The binder covers a mostly helical patch on FliS, a flagellar secretion chaperone from Bacillota. The patch takes in parts of neighbouring helices and the loop between them, and it mixes aromatic and aliphatic side chains with acidic and amide groups. The binder is a nanobody of 119 residues. All structures and outcomes described here are computed, and none has been measured.

Target sequence: MRGNPYQQYKNTQIQTASQERLLIMLYEGAIKFTNQGKLAFEEEKYDNANELIKRAQDIVNELMISLDFNSGEVAGNLFALYEYIYHQLVQANIKKDTSILDEVTGLLTSLKETWVQALTSTKMQSKGEMGV

Starting nanobody: QVQLVESGGGLVQAGGSLRLSCAASGSISSFFTVGWYRQAPGKQRELVATINRRGATKYADSVKGRFTISRDNAKNTVYLQMNSLKPEDTAVYYCRHVEGPLADADSYWGQGTQVTVSS

Predicted structure:
């Protein structure tokens, strides 16, 4: 006899999804600060823009530090991509160049969507007991 | 174009040390990370150590505390100091330079150097 399907599904979703949701929250935070920095540049509030972009840099650095290092090219690819994004945030701030921030937002959004798709796929795999 | 030459491999007894070098030549470009990878016979290629432009490093758990990645920007060279070598470290070691966000398209690989650790 299975237990309560919602409770078992919720427990599995929380355990698996808490790591993915934390990662998604970090991406969303970095995107938010990058967009706020872009708006501050457009309003010529350069000190505010600098601080907001540095907050995005901090989140990207946290992603880099907390990367789950395994024996494979995926971890190396992510480490390099995060360093590229960090570099681009620095360059956007130096150059006051919002087109670089658009590139950063695009890259972060693509990464976020990959994790959202992974979370959705996990949910769909367990729906056979709950989807009715 | 960038060419990478690994050197410093060889045969060493367990407990010994080797220093691998990865020298870059050709067009100068800004690399965001340099990584050392290894592939043992019949196994998948694995990331061993990586270093970014700001000097931050990460290591595979299997080599942490034994291997040290470092860079000499004046010589365009990255090193892997390998101490306390074990037979399971036997592999072909490759260096990889990454210059942009597109992994395979923005990467350069060396041809590899053999490391053999005898028991």
């Amino acid at each position: 006899m299975r237990g309560n399907p919602y409770q078992q599904y919720k427990n599995t979703q929380i355990q698996t999804a808490s790591q993915e949701r934390l990662l998604i929250m970090l991406y969303e935070g970095a995107i938010k600060f990058t967009n706020q920095g872009k708006l501050a540049f457009e309003e010529e509030k350069y000190d505010n823009a600098n601080e907001l972009i540095k907050r995005a840099q901090d989140i990207v650095n946290e992603l880099m530090i907390s990367l789950d290092f395994n024996s494979g090219e995926v971890a190396g690819n992510l480490f390099a991509l995060y360093e590229y994004i960090y570099h681009q945030l620095v360059q956007a701030n130096i150059k006051k160049d919002t087109s670089i921030l658009d590139e950063v937002t695009g890259l972060l959004t693509s990464l976020k969507e990959t994790w959202v798709q992974a979370l959705t796929s996990t949910k769909m795999q367990s729906k056979g007991e709950m989807g009715v | 174009q960038v060419q990478l030459v690994e050197s410093g491999g060889g045969l060493v007894q367990a407990g010994g040390s080797l220093r691998l070098s990865c020298a870059a030549s050709g067009s100068i470009s800004s690399f965001f990370t340099v990584g050392w990878y290894r592939q043992a016979p019949g196994k998948q290629r694995e990331l061993v150590a990586t270093i970014n432009r700001r000097g931050a490093t990460k290591y595979a758990d299997s080599v942490k505390g034994r291997f040290t990645i470092s860079r000499d920007n004046a010589k365009n060279t990255v090193y892997l100091q390998m101490n306390s070598l074990k037979p399971e470290d036997t592999a072909v070691y490759y260096c990889r330079h990454v210059e942009g966000p597109l992994a395979d398209a923005d990467s350069y690989w060396g041809q590899g150097t053999q490391v053999t650790v005898s028991s």

Numbering runs sequentially along each chain and follows no antibody scheme. At the start, the nanobody's CDR1 lies against the target's F79, A80, E83, Y84 and H87. CDR2 extends from there towards the target's N61 and F69, CDR3 meets its N77, A80 and Y84, and framework residues lie near its E73. Each round edits the parent, meaning the best design so far.

The first round combines R96->T and P101->S in CDR3, and the result is a large predicted loss for binding. In the parent, R96 hydrogen-bonds to the target's N77 and P101 rests against its Y84. The variant cannot be placed with confidence. Threonine may be too short to reach N77, and serine lacks proline's rigid, nonpolar ring, but the two effects cannot be separated. The parent stays.

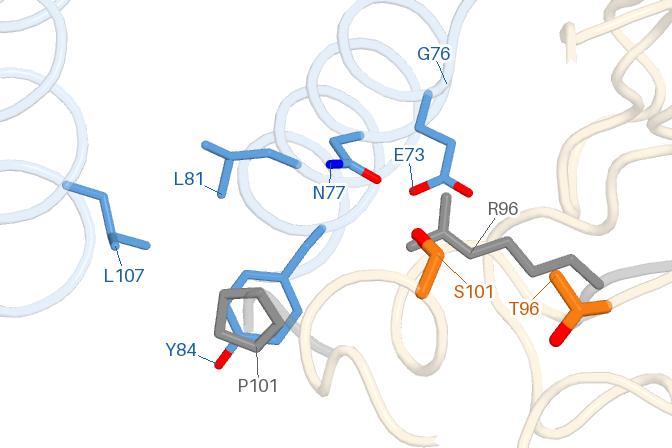
R96->T and P101->S laid onto the parent's pose near the target's N77 and Y84, with old side chains in gray, new ones in orange and target residues in blue. Dashes in these pictures mark polar contacts in a single prediction; the text goes by what most predictions agree on, which may be fewer bonds.

In the A56->I variant, the modelled bond with the target is stronger than in the parent. This CDR2 alanine only grazes the target's F79, whereas isoleucine lies against both F79 and M64. The larger side chain probably fills a hydrophobic space that a methyl group leaves open. The edit is carried forward.

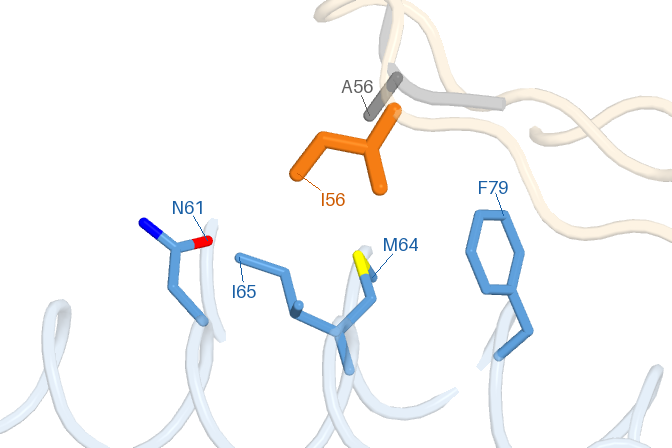
A56->I beside the target's M64 and F79.

Predicted binding of the variant carrying F31->N, R54->W and R96->A is severely impaired. In the parent, F31 of CDR1 sits against the target's Y84 and H87. R54 of CDR2 hydrogen-bonds to the target's N61, forms a salt bridge with E83 and lies along Y86, while R96 bonds to N77. No reliable pose emerges for the variant. Losing an aromatic contact and both arginines plausibly removes too much support at once, and the parent is kept.

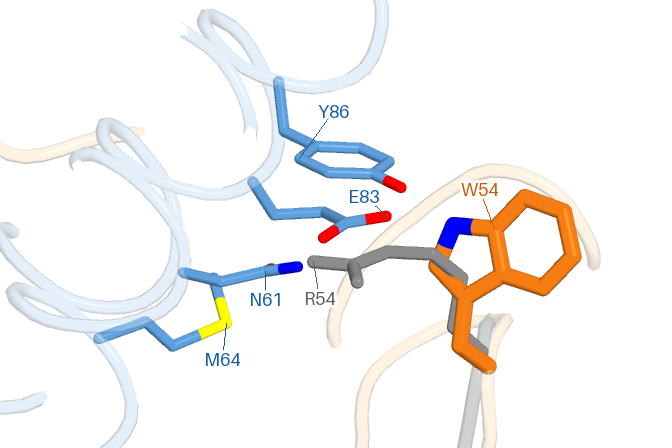
R54->W laid onto the parent's pose among the target's N61, E83 and Y86.

The computed affinity conferred by N52->S, K58->N and V98->I exceeds that of the parent. In CDR2, S52 gives up the asparagine's hydrogen bond to the target's E83 but still lies against F79 and E83. N58 keeps the lysine's hydrogen bonds to the backbone of the target's I65 and L67 and adds one to M64, retaining contact with F69 while losing it with F79. A short amide seems well suited to this exposed backbone. In CDR3, I98 covers the target's A80 as valine did. Elsewhere, the binder's R54, A60 and W109 gain contacts with the target's E83, F69 and E73, respectively. No one edit can be credited, and all three enter the parent.

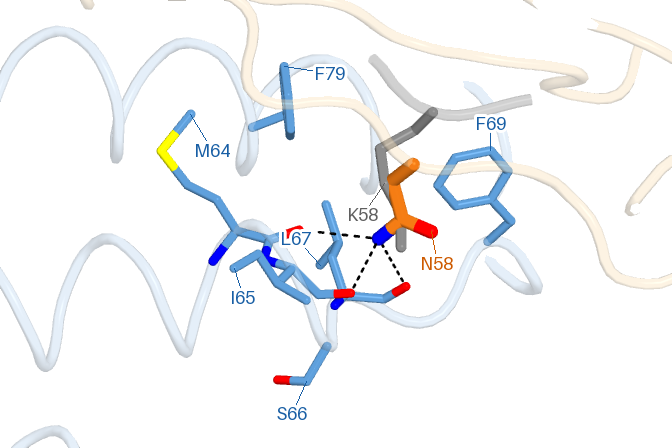
K58->N beside the target's M64, I65, L67 and F69.

The next edit, T33->P in CDR1, probably brings a large loss in predicted affinity. Proline meets the same target residues as threonine, namely F79, A80 and E83, so the local contacts do not explain the result. Further away, the binder's R54 packs less against the target's E83, N58 loses its bond to the I65 backbone, and A60 leaves F69. Proline may distort the loop enough to unsettle the whole binder. The parent retains T33.

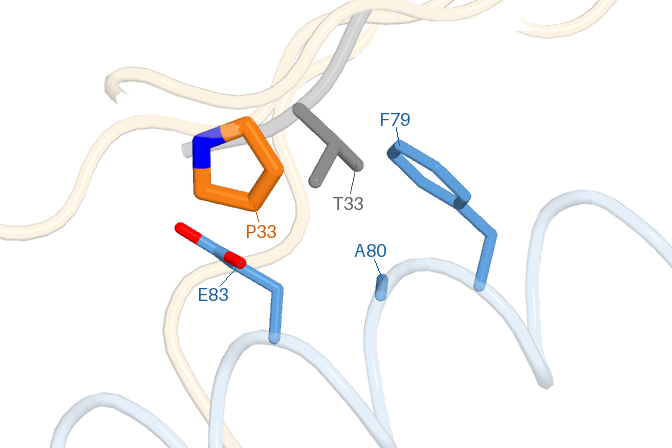
T33->P against the target's F79, A80 and E83.

With F31->L, S52->I and R96->K, the modelled interface weakens sharply. L31 no longer holds the target's Y84 and H87. I52 adds a contact with the target's M64, but the binder's T33 comes away from F79 and E83, which may reflect crowding. K96 preserves the hydrogen bond to the target's N77 and forms a salt bridge with E73. These and other new contacts evidently do not compensate, and the parent stands.

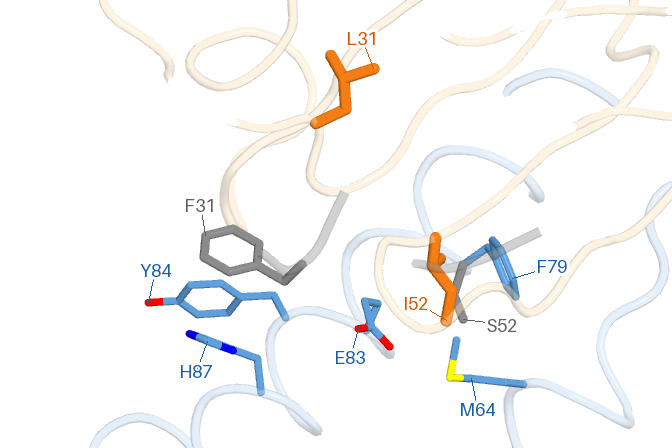
S52->I and F31->L with the target's M64, F79, E83, Y84 and H87.

G100->L in CDR3 is predicted to be a non-event for binding. Glycine brushes the target's A80, and leucine merely brushes Y84. The binder's L102 gains contact with that tyrosine as A103 loses contact with the target's N77. The loop appears to trade one contact for another without burying the new side chain, so the edit is not adopted.

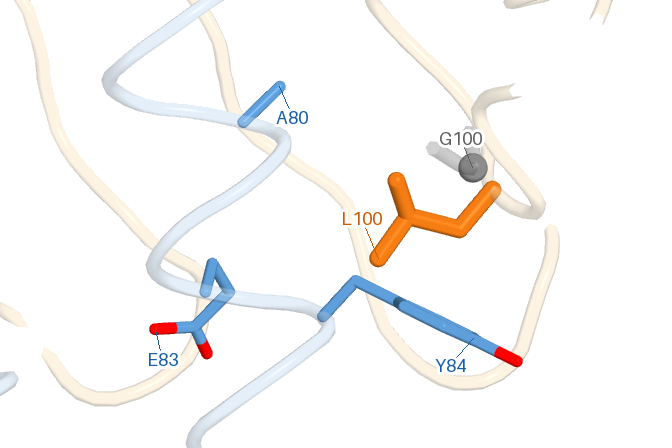
G100->L near the target's A80 and Y84.

In the variant with F32->N, N58->K and L102->F, the computed bond with the target is about as strong as in the parent. F32 of CDR1 by now only skims the target's E83, and asparagine makes no lasting contact. The restored K58 bonds to the backbone of the target's I65 and L67, though not M64. F102 reaches the target's L107, where leucine had no stable partner. The changes may be individually small or may cancel, and the parent is unchanged.

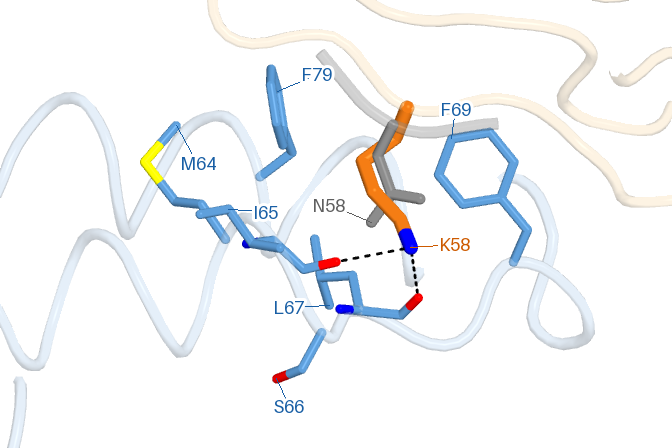
N58->K beside the target's M64, I65, L67 and F69.

Predicted binding of the F32->N and A103->G variant is improved. N32, like the phenylalanine, has only marginal contact with the target's E83. In CDR3, glycine largely gives up the alanine's contact with the target's N77, and the neighbouring binder residue D104 gains a hydrogen bond to that asparagine. Added flexibility may let the loop present the aspartate, although the glycine is never tested alone. Both edits are carried forward.

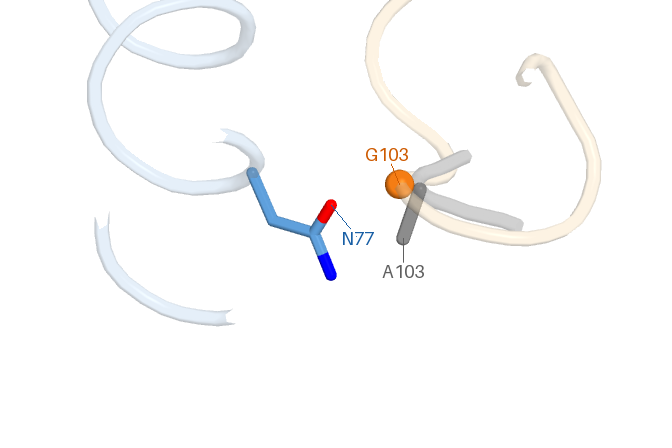
A103->G next to the target's N77.

The computed affinity conferred by T33->R and D104->E trails that of the parent by a wide margin. The parent's T33 fits against the target's F79, A80 and E83, and its D104 bonds to N77 while lying close to the like-charged E73. The variant has no dependable pose. A long, charged arginine may not fit the threonine's site, though this round alone cannot apportion the loss. Neither edit is kept.

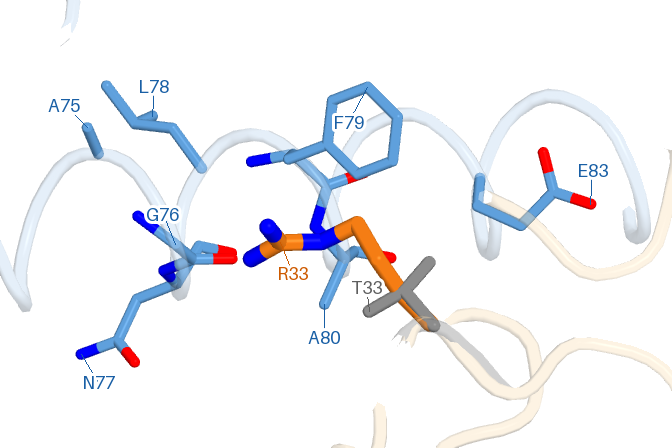
T33->R laid onto the parent's pose near the target's F79, A80 and E83.

The pair R54->Y and N58->E likely causes a large fall in modelled affinity. Y54 touches the target's E83 but loses the salt bridge and the contacts with N61 and Y86. Unlike asparagine or lysine, a charged glutamate cannot donate hydrogen bonds to backbone carbonyls, and E58 ends up only faintly touching the target's H87 and K95. The pose shifts, and the binder's F31 leaves the target's Y84 and H87. Either edit could be responsible, and the parent remains.

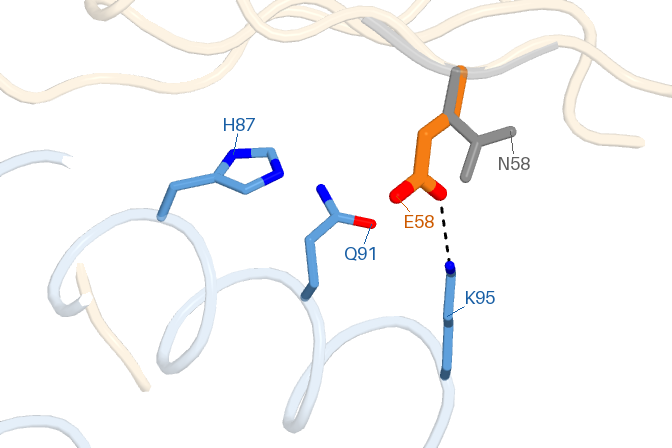
N58->E near the target's H87 and K95, with the parent laid onto the new pose.

S52->F and R53->L, both in CDR2, greatly weaken the predicted interface. Position 53 has little contact with the target's E83 as either residue. F52 reaches the target's M64, as isoleucine did, but the binder's I56 loses both M64 and F79, and T33 loses E83. A bulky residue at 52 seems to displace useful neighbours. The variant is set aside.

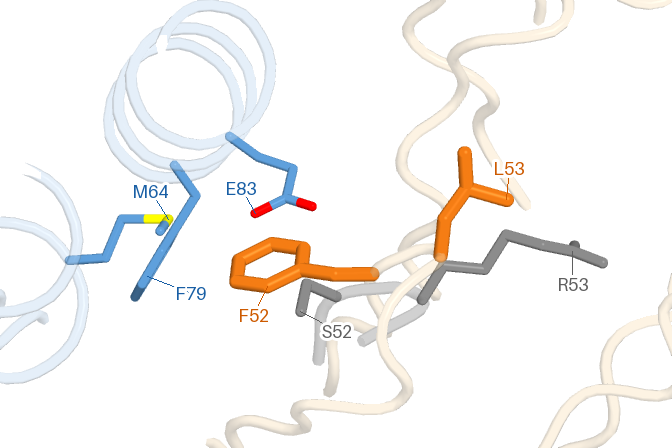
S52->F and R53->L near the target's M64, F79 and E83.

Together, T33->L and G103->P amount to a large computed loss for binding. L33 keeps the target's F79 and A80 but not E83, and P103 moves from the edge of N77 onto the target's L81 and Y84. Meanwhile the binder's F31 leaves the target's Y84, S52 leaves F79, and the framework R45 loses its salt bridge with E73. A bulkier residue in CDR1 or a stiffer CDR3 could each reseat the binder. The parent is retained.

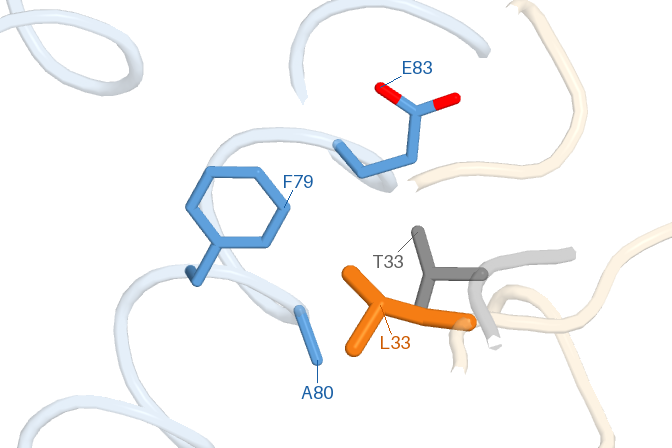
T33->L against the target's F79, A80 and E83.

With S30->G, I98->V and G100->D, the modelled bond with the target roughly equals the parent's. Positions 30 and 100 lose only slight contacts with the target's H87 and A80, and V98 covers A80 as isoleucine does. The salt bridge to the target's E73 passes from the binder's R45 to R96, which may offset the losses. None of the edits is adopted.

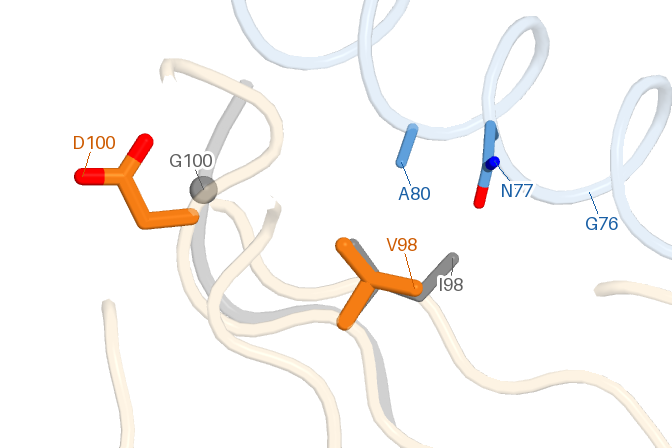
I98->V and G100->D near the target's N77 and A80.

Predicted binding of the D104->E and S107->V variant is essentially unchanged. Neither new CDR3 residue contacts the target steadily, so the aspartate's hydrogen bond to the target's N77 disappears, along with its unfavourable proximity to E73. That bond therefore seems dispensable, and the tolerance of E104 points to T33->R as the likelier cause of the earlier loss. The parent stays.

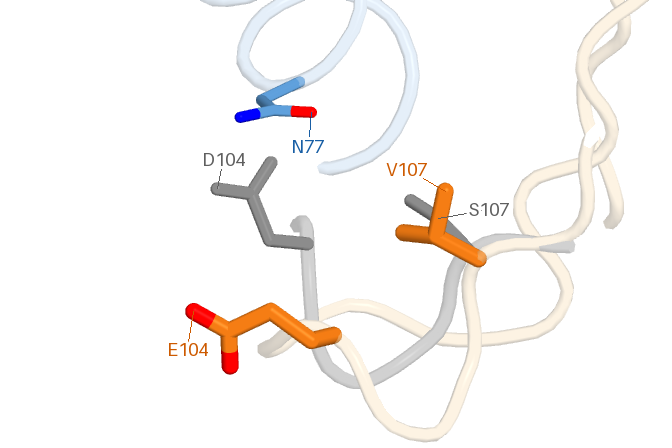
D104->E and S107->V beside the target's N77.

The best design overall is thus the ninth-round variant, carrying F32->N, N52->S, A56->I, K58->N, V98->I and A103->G. It is predicted to bind far better than the starting nanobody, with a confidently modelled interface.

Final nanobody: QVQLVESGGGLVQAGGSLRLSCAASGSISSFNTVGWYRQAPGKQRELVATISRRGITNYADSVKGRFTISRDNAKNTVYLQMNSLKPEDTAVYYCRHIEGPLGDADSYWGQGTQVTVSS

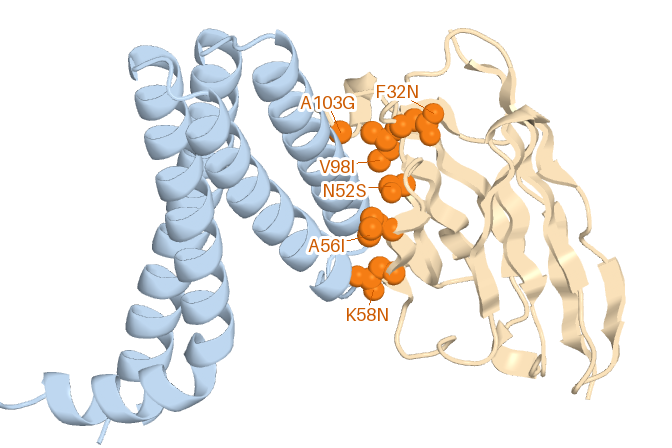
The final complex, with the target in pale blue, the binder in pale orange and the side chains that differ from the start as orange spheres.

The predictions favor a binder that fits closely around the target's F79, with threonine at 33, a small residue at 52 and a hydrophobic isoleucine at 56 that also reaches M64. They favor a hydrogen-bond donor at 58, asparagine or lysine, for the target's backbone around I65 and L67, and valine or isoleucine at 98 over its A80. The binder's F31 against the target's Y84 and H87, R54 between N61 and E83, and R96 at N77 appear worth preserving, although each is only ever replaced alongside other edits. Binder positions 30, 32, 100, 102, 104 and 107 look more permissive. The changes to avoid are proline and probably larger residues at 33, bulk at 52, and probably an acid at 58, since predicted binding suffers when established contacts are disturbed, even where new ones form.